Binder design against ribonuclease H from Porphyromonas gulae

The starting design is a 75-residue minibinder that lays two helices against ribonuclease H from Porphyromonas gulae, with an acidic N-terminal stretch reaching toward basic residues nearby. All structures here are modeled, and the binding outcomes are predictions drawn from them, not measurements.

Target sequence: MYIAFTDGSATTKGRKTGGAAYIILDKNKKVLYENSKGFVGTTNNRMEMLAIISAVAWIPKGNTIRVYTDSRYCIQMFTAETISKEAKNQDLIKLFHKVVRHKRIQFVWVKGHNGDKWNERADRLATTAHAKISRI

Starting design: EDEDDDDEDMVARLLATAYFAHEQEEEKNKIMQKIMNASPKDRIKYIKILIKLLKKKGKNSDRAEDLLEHLEKNQ

Structure prediction before any mutation:
């Protein structure tokens, strides 16, 4: 059992900067890996999706990952059996299904800014990465 | 066979890494989508293009080069 906390956000104006972060834990809450990056020309939904995809890609096949996210959009898009050909972000939806192959995923929706230590850490990683790319 | 599954897993991990490194770089996103959608035979040429783009921008290409070598051995 692996546990992931993810966060992603982007501005809607200007260069449309954003940040994405993920933290991978074992069942005993030991941090196995974490990463974050800032981006330009992106959206909230793409940052949230990319954080989840990266977390799932990190774990070995044949394993279960529990993903904590505040994105109902991601849960809806990643668990739907069919996606309209007119849906946005189809490249990331397809990538998710490739990385989740031979794995099990459990989504846990959480309210944003809920005071949880790990949600706050993921938020700080994403916000810090976003701030770095925003400085010009 | 398990080798074909391993190839697909390696390609998926390469693509996830590339998207996290290069999200919103239009030229690279186009190549990554071509890799994602290509047959096993056709993906080799797109991986070579991705390697060239990564090197041109001074970015790490080691994972993509390792995958290319593995796929060419299986041809």
């Amino acid at each position: 059992m692996y546990i992931a906390f993810t966060d992603g956000s982007a501005t809607t104006k200007g260069r449309k900067t954003g940040g994405a972060a993920y933290i991978i834990l074992d069942k005993n809450k030991k941090v196995l890996y974490e990463n974050s990056k800032g981006f330009v020309g992106t959206t909230n939904n793409r940052m949230e999706m990319l954080a989840i995809i990266s977390a799932v890609a990190w774990i070995p096949k044949g394993n279960t990952i529990r993903v904590y996210t505040d994105s109902r959009y991601c849960i809806q898009m990643f668990t739907a059996e069919t996606i309209s050909k007119e849906a946005k972000n189809q490249d990331l939806i397809k990538l998710f299904h490739k990385v989740v192959r031979h794995k099990r995923i459990q989504f846990v929706w959480v309210k944003g800014h809920n005071g949880d230590k790990w949600n706050e850490r993921a938020d700080r990683l994403a916000t810090t990465a976003h701030a770095k790319i925003s400085r010009i | 066979e398990d080798e074909d599954d391993d190839d697909e897993d390696m390609v998926a991990r390469l693509l996830a890494t590339a998207y996290f490194a290069h999200e919103q770089e239009e030229e690279k996103n186009k190549i990554m989508q071509k890799i994602m959608n290509a047959s096993p035979k056709d993906r080799i040429k797109y991986i070579k293009i991705l390697i060239k783009l990564l090197k041109k921008k001074g970015k790490n290409s080691d994972r993509a080069e390792d995958l290319l070598e593995h796929l060419e051995k299986n041809q």

On the binder's first helix, F20 rests against the target's strands, while Y19 packs on target L92 and L95 and hydrogen-bonds to D91. In the following loop, E23 pairs with target R46. From the second helix, M36 lies along target D91, K94, L95 and K98. Each trial is compared with the parent sequence, the best design up to that point.

The first trial makes F20→L, and the result is expected to be a much weaker binder. The phenylalanine covers target Y22, N35, S36, K37, F39 and L50, whereas leucine keeps only L50. This broad patch seems to need more than a small aliphatic group.

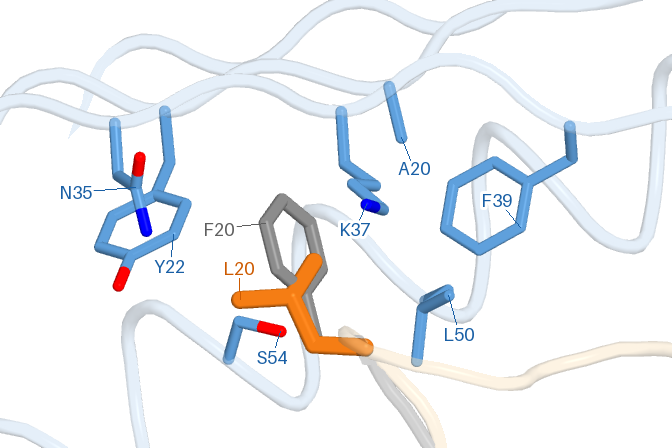
F20→L among target Y22, K37, F39 and L50, with the old side chain gray, the new one orange and target residues blue. Dashes in these pictures mark polar contacts in a single prediction; the text follows the consensus of the predictions, so the two can differ.

With Y19→A and M36→T together, a far weaker binder is expected. No reliable binding pose emerges. Both changes shorten side chains that cover the target's D91–L95 region, though their effects cannot be separated.

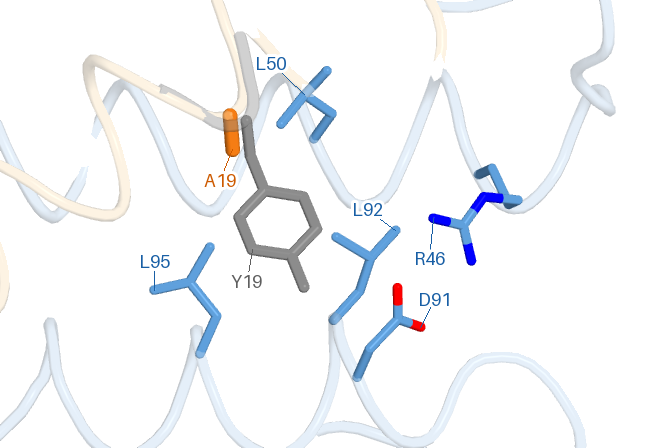
Y19→A beside target D91, L92 and L95.

M36→D alone is also predicted to give a much weaker binder, again without a dependable pose. Aspartate might seem to suit target K94 and K98, but methionine probably serves by packing on their nonpolar stems and on L95. A short carboxylate would do that poorly and could repel target D91.

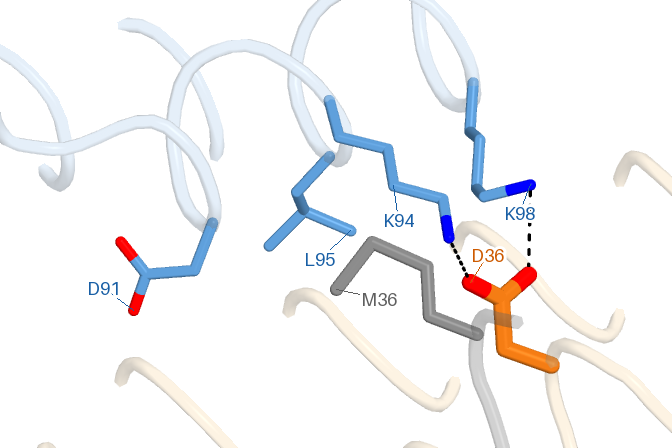
M36→D beside target D91, K94, L95 and K98.

A16→M, in the first helix, is expected to make a far weaker binder. Alanine only grazes target I53, S54, A57, L95 and V99, and methionine packs against them all. However, binder A12 loses target V99 and F20 loses target Y22, suggesting that the extra bulk disturbs the seating of the helix.

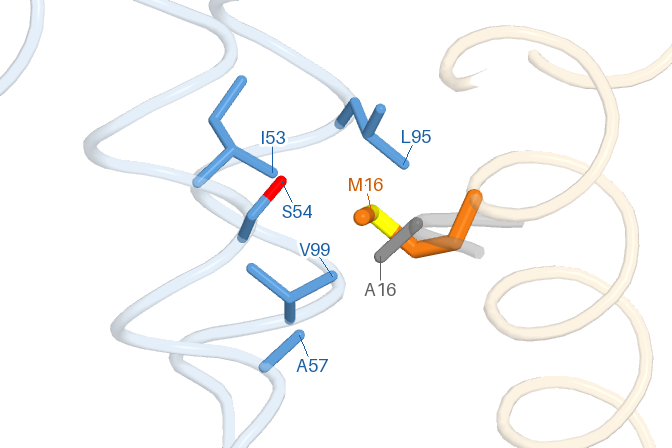
A16→M facing target I53, S54, A57, L95 and V99.

The next trial, F20→W, yields a design expected to be a stronger binder. Tryptophan keeps the phenylalanine's partners and reaches target A20 and S54 as well, while the backbone at binder positions 20 and 21 hydrogen-bonds to target K37. The larger ring appears to fill the patch more completely. This becomes the parent sequence.

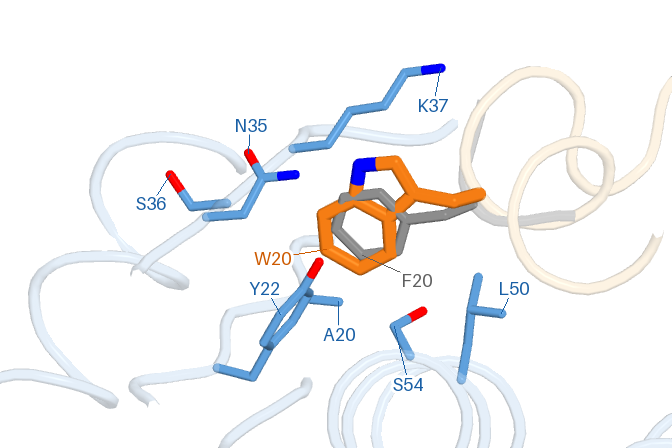
F20→W against target A20, Y22, K37, L50 and S54.

Combining Q24→E with M36→G gives what should be a much weaker binder. In the loop, glutamate gives up glutamine's packing on target G41 and T42. Glycine leaves target K94 and L95 uncovered, and binder N37 loses its hydrogen bond to K94. The earlier result at position 36 makes the missing methionine a likely contributor.

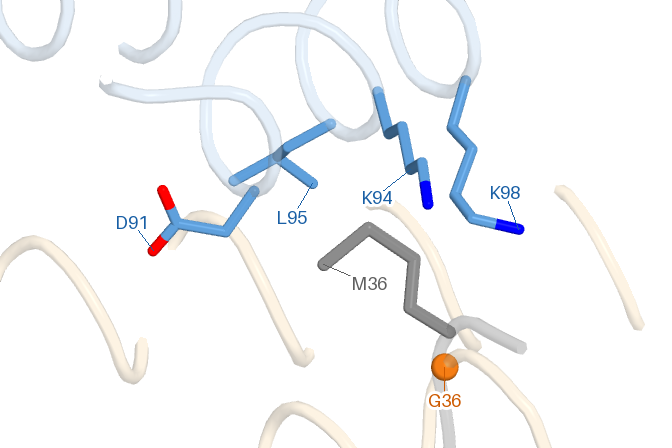
M36→G beside target D91, K94, L95 and K98.

Q24→E paired with Q33→H is expected to be a weaker binder. Glutamate again merely brushes target V40, and histidine, in the second helix, drops the contact with target D91. Binder E23 also loses its salt bridge to target R46, which may matter, although either change could be responsible.

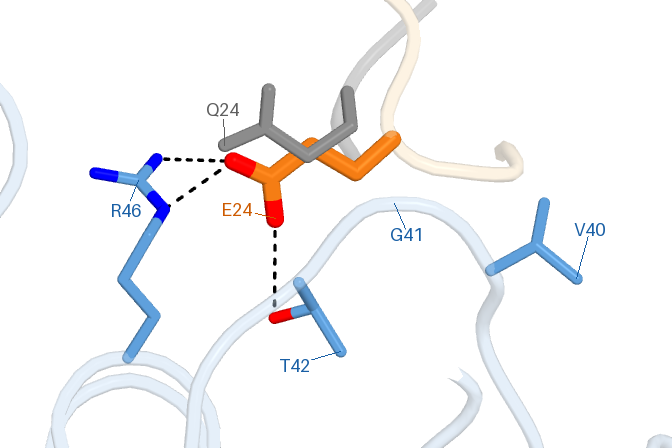
Q24→E near target V40, G41, T42 and R46.

For R13→L with A21→L, both in the first helix, the prediction is a far weaker binder. The model finds no convincing pose. Arginine has little contact beyond a glance at target A57, while the alanine's backbone bonds to target K37. Leucine may crowd that close approach, but this pair cannot establish it.

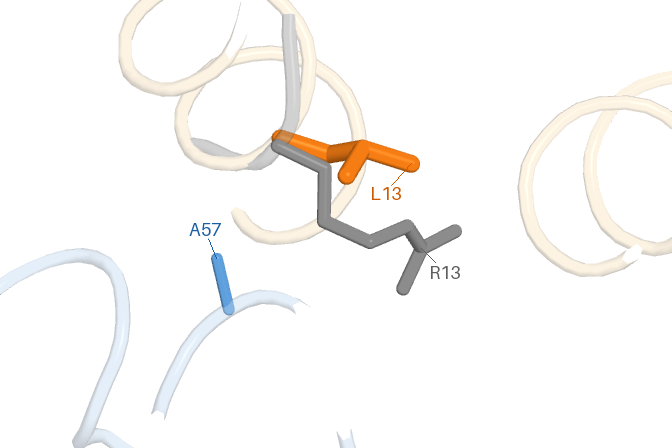
R13→L near target A57.

Shortening the loop acid, E23→D, is expected to produce a stronger binder. Aspartate keeps both the packing on target F39 and the salt bridge to R46, while W20 loses its backbone bond to target K37. The contacts offer no clear reason for the gain. D23 joins the parent sequence.

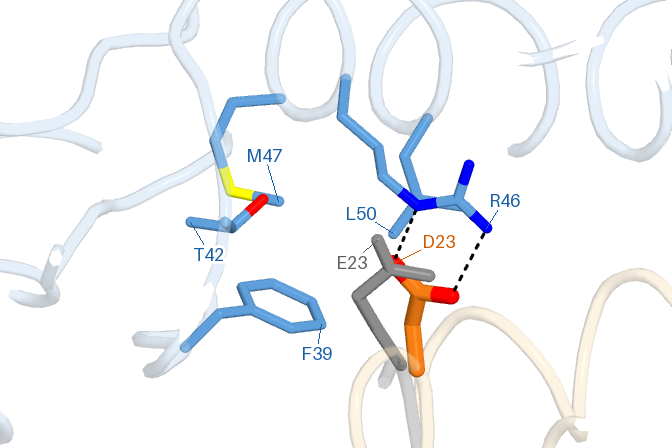
E23→D beside target F39 and R46.

A weaker binder is expected from D5→S with Q24→K. Near the N-terminus, serine trades a salt bridge with target R101 for a hydrogen bond to K61 and packing on H102. Lysine leaves target G41 and T42, and its charge may be unwelcome near target R46, though it is not tested alone.

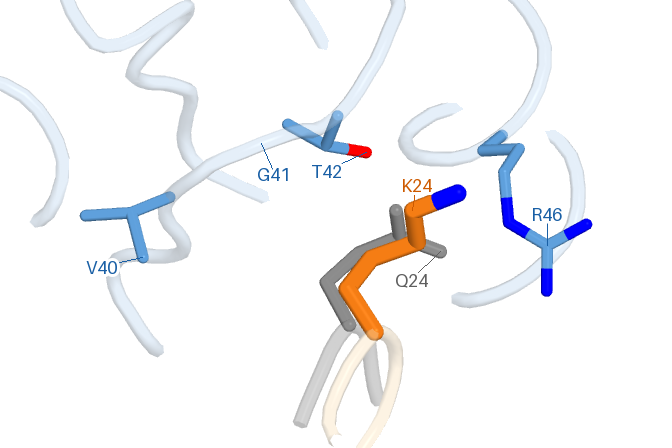
Q24→K near target V40, G41, T42 and R46.

Q24→G together with Q33→I is expected to be a stronger binder. Isoleucine packs on target D91 as glutamine does, and binder D9 gains a salt bridge to target R101. Glycine also gives up the packing on target G41 and T42, so that contact looks dispensable. Glycine may ease the turn, or isoleucine may pack better, and both are carried forward.

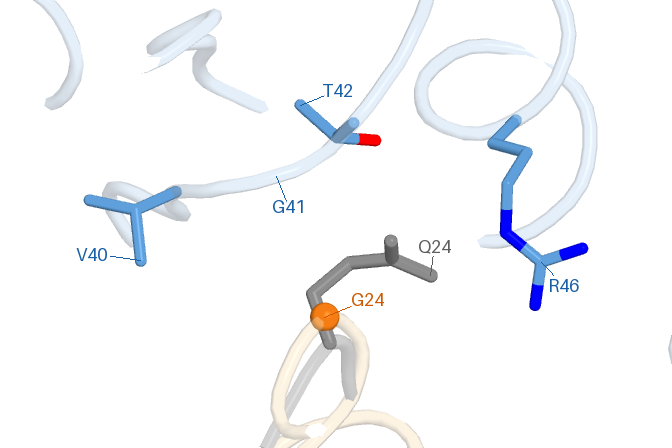
Q24→G near target V40, G41 and T42.

When Y19→Q accompanies M36→L, the design is expected to be a much weaker binder. Glutamine still reaches target L92 and L95 and adds L50, and leucine retains K94, L95 and K98. Both lose target D91, however, including the tyrosine's hydrogen bond. The loss of that grip is a plausible cause.

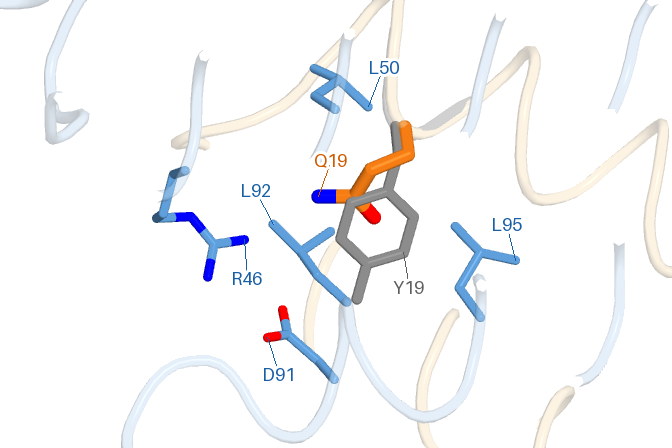
Y19→Q beside target L50, D91, L92 and L95.

D6→E with D23→F comes out as a weaker binder in the prediction. Position 6 goes from marginal contact with target K61 to nothing steady. Phenylalanine packs on target F39, R46, M47, L50 and L92 and removes a like-charge approach to D91, but sacrifices the R46 salt bridge. The charge pair may be worth more than the added packing.

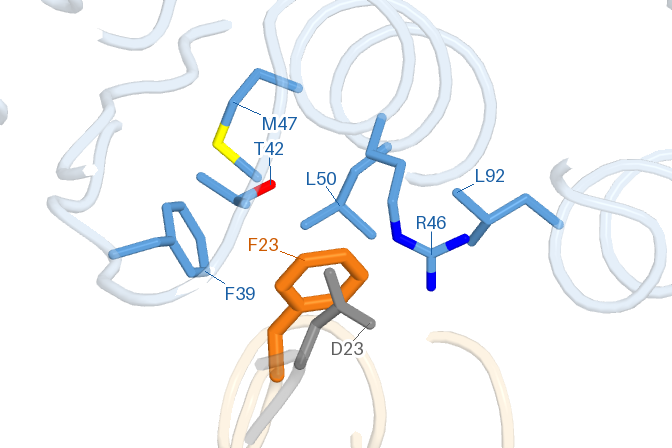
D23→F among target F39, R46, M47, L50 and L92.

The pair D5→L and A18→L is expected to give a stronger binder. Position 5 gives up its polar bonds to target R101 and H102, and the N-terminus shifts so that binder E3 packs on target P60 while E3 and D4 hydrogen-bond to K61. Position 18 has no steady target contact either way, though leucine might stabilize the binder's own fold. Neither can be credited alone, and both enter the parent sequence.

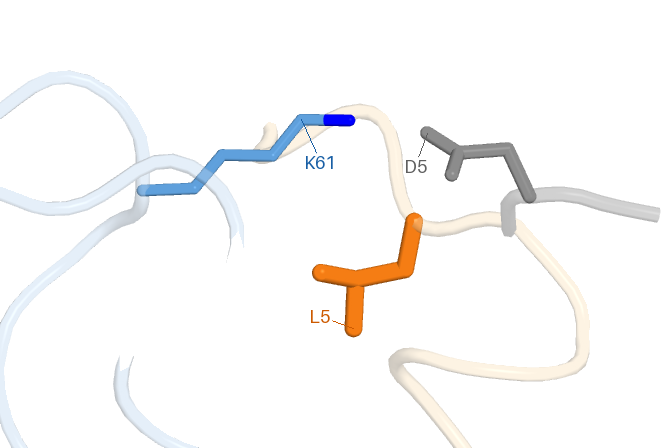
D5→L near target K61, with the old binder laid onto the new pose.

W20→F with I33→M is expected to be a far weaker binder. Methionine still packs on target D91, and phenylalanine keeps most of the tryptophan's partners but loses F39. Binder A21 also loses its bond to target K37, and E3 leaves P60 and K61. This agrees with the earlier preference for tryptophan, although position 33 may contribute.

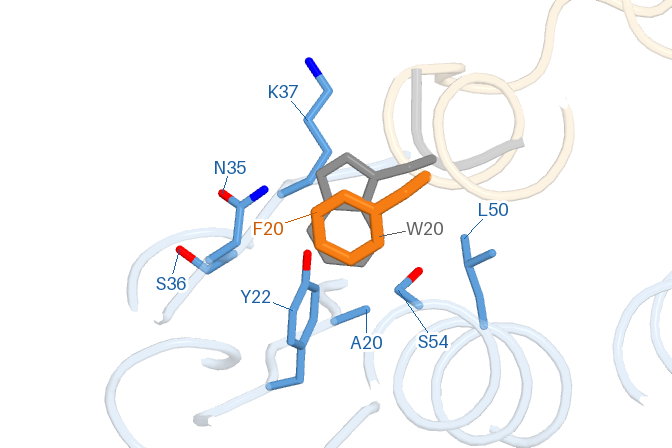
W20→F against target A20, Y22, K37, L50 and S54.

From D6→G and W20→E, a much weaker binder is expected. No trustworthy pose is found. Glycine removes the acid now paired with target R101, and glutamate puts a charge where the large ring sits. The other results at position 20 make the second change the likelier cause.

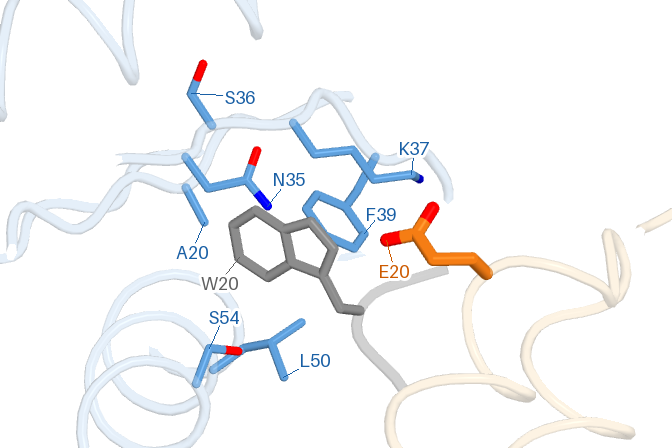
W20→E near target K37, F39 and L50, with the variant laid onto the earlier design's pose.

E1→Q is expected to be neither a stronger nor a weaker binder. Neither side chain contacts the target steadily, and a new hydrogen bond from binder D9 to target H102 brings no evident benefit. The parent sequence stays as it is.

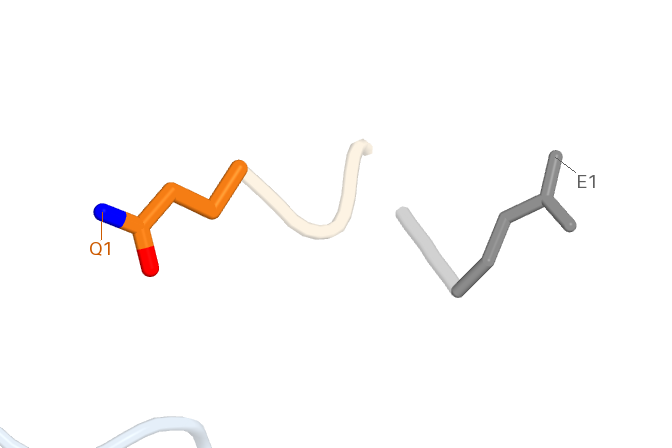
E1→Q, with the old binder laid onto the new pose and no target residue close enough to draw.

The best design overall carries D5→L, A18→L, F20→W, E23→D, Q24→G and Q33→I. It has a confidently modeled interface and is expected to be a much stronger binder than the starting design.

Final design: EDEDLDDEDMVARLLATLYWAHDGEEEKNKIMIKIMNASPKDRIKYIKILIKLLKKKGKNSDRAEDLLEHLEKNQ

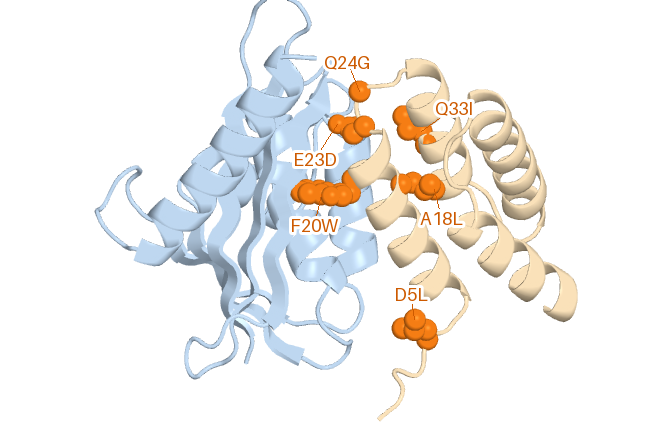
The whole final complex, with the target pale blue, the binder pale orange and side chains that differ from the start as orange spheres.

The predictions favor a binder anchored at two sites. One is a large aromatic at position 20, with tryptophan the best of those tried, spread over target Y22, K37, F39 and L50. The other is the target helix from D91 to K98, held by the long, flexible M36 and the ring and hydroxyl of Y19, although that tyrosine is never changed alone. A short acid at position 23 suits target R46, and G24 with I33 is favored as a pair, as is L5 with L18. The acidic N-terminus complements target K61 and R101, but its individual salt bridges appear exchangeable.

The predictions argue against smaller or charged side chains at positions 20 and 36, against added bulk at 16 and, less certainly, against bulk at 21, charge at 24 or losing the acid at 23. Extra contacts alone are a poor guide, since both M16 and F23 pack more widely in designs expected to be weaker binders.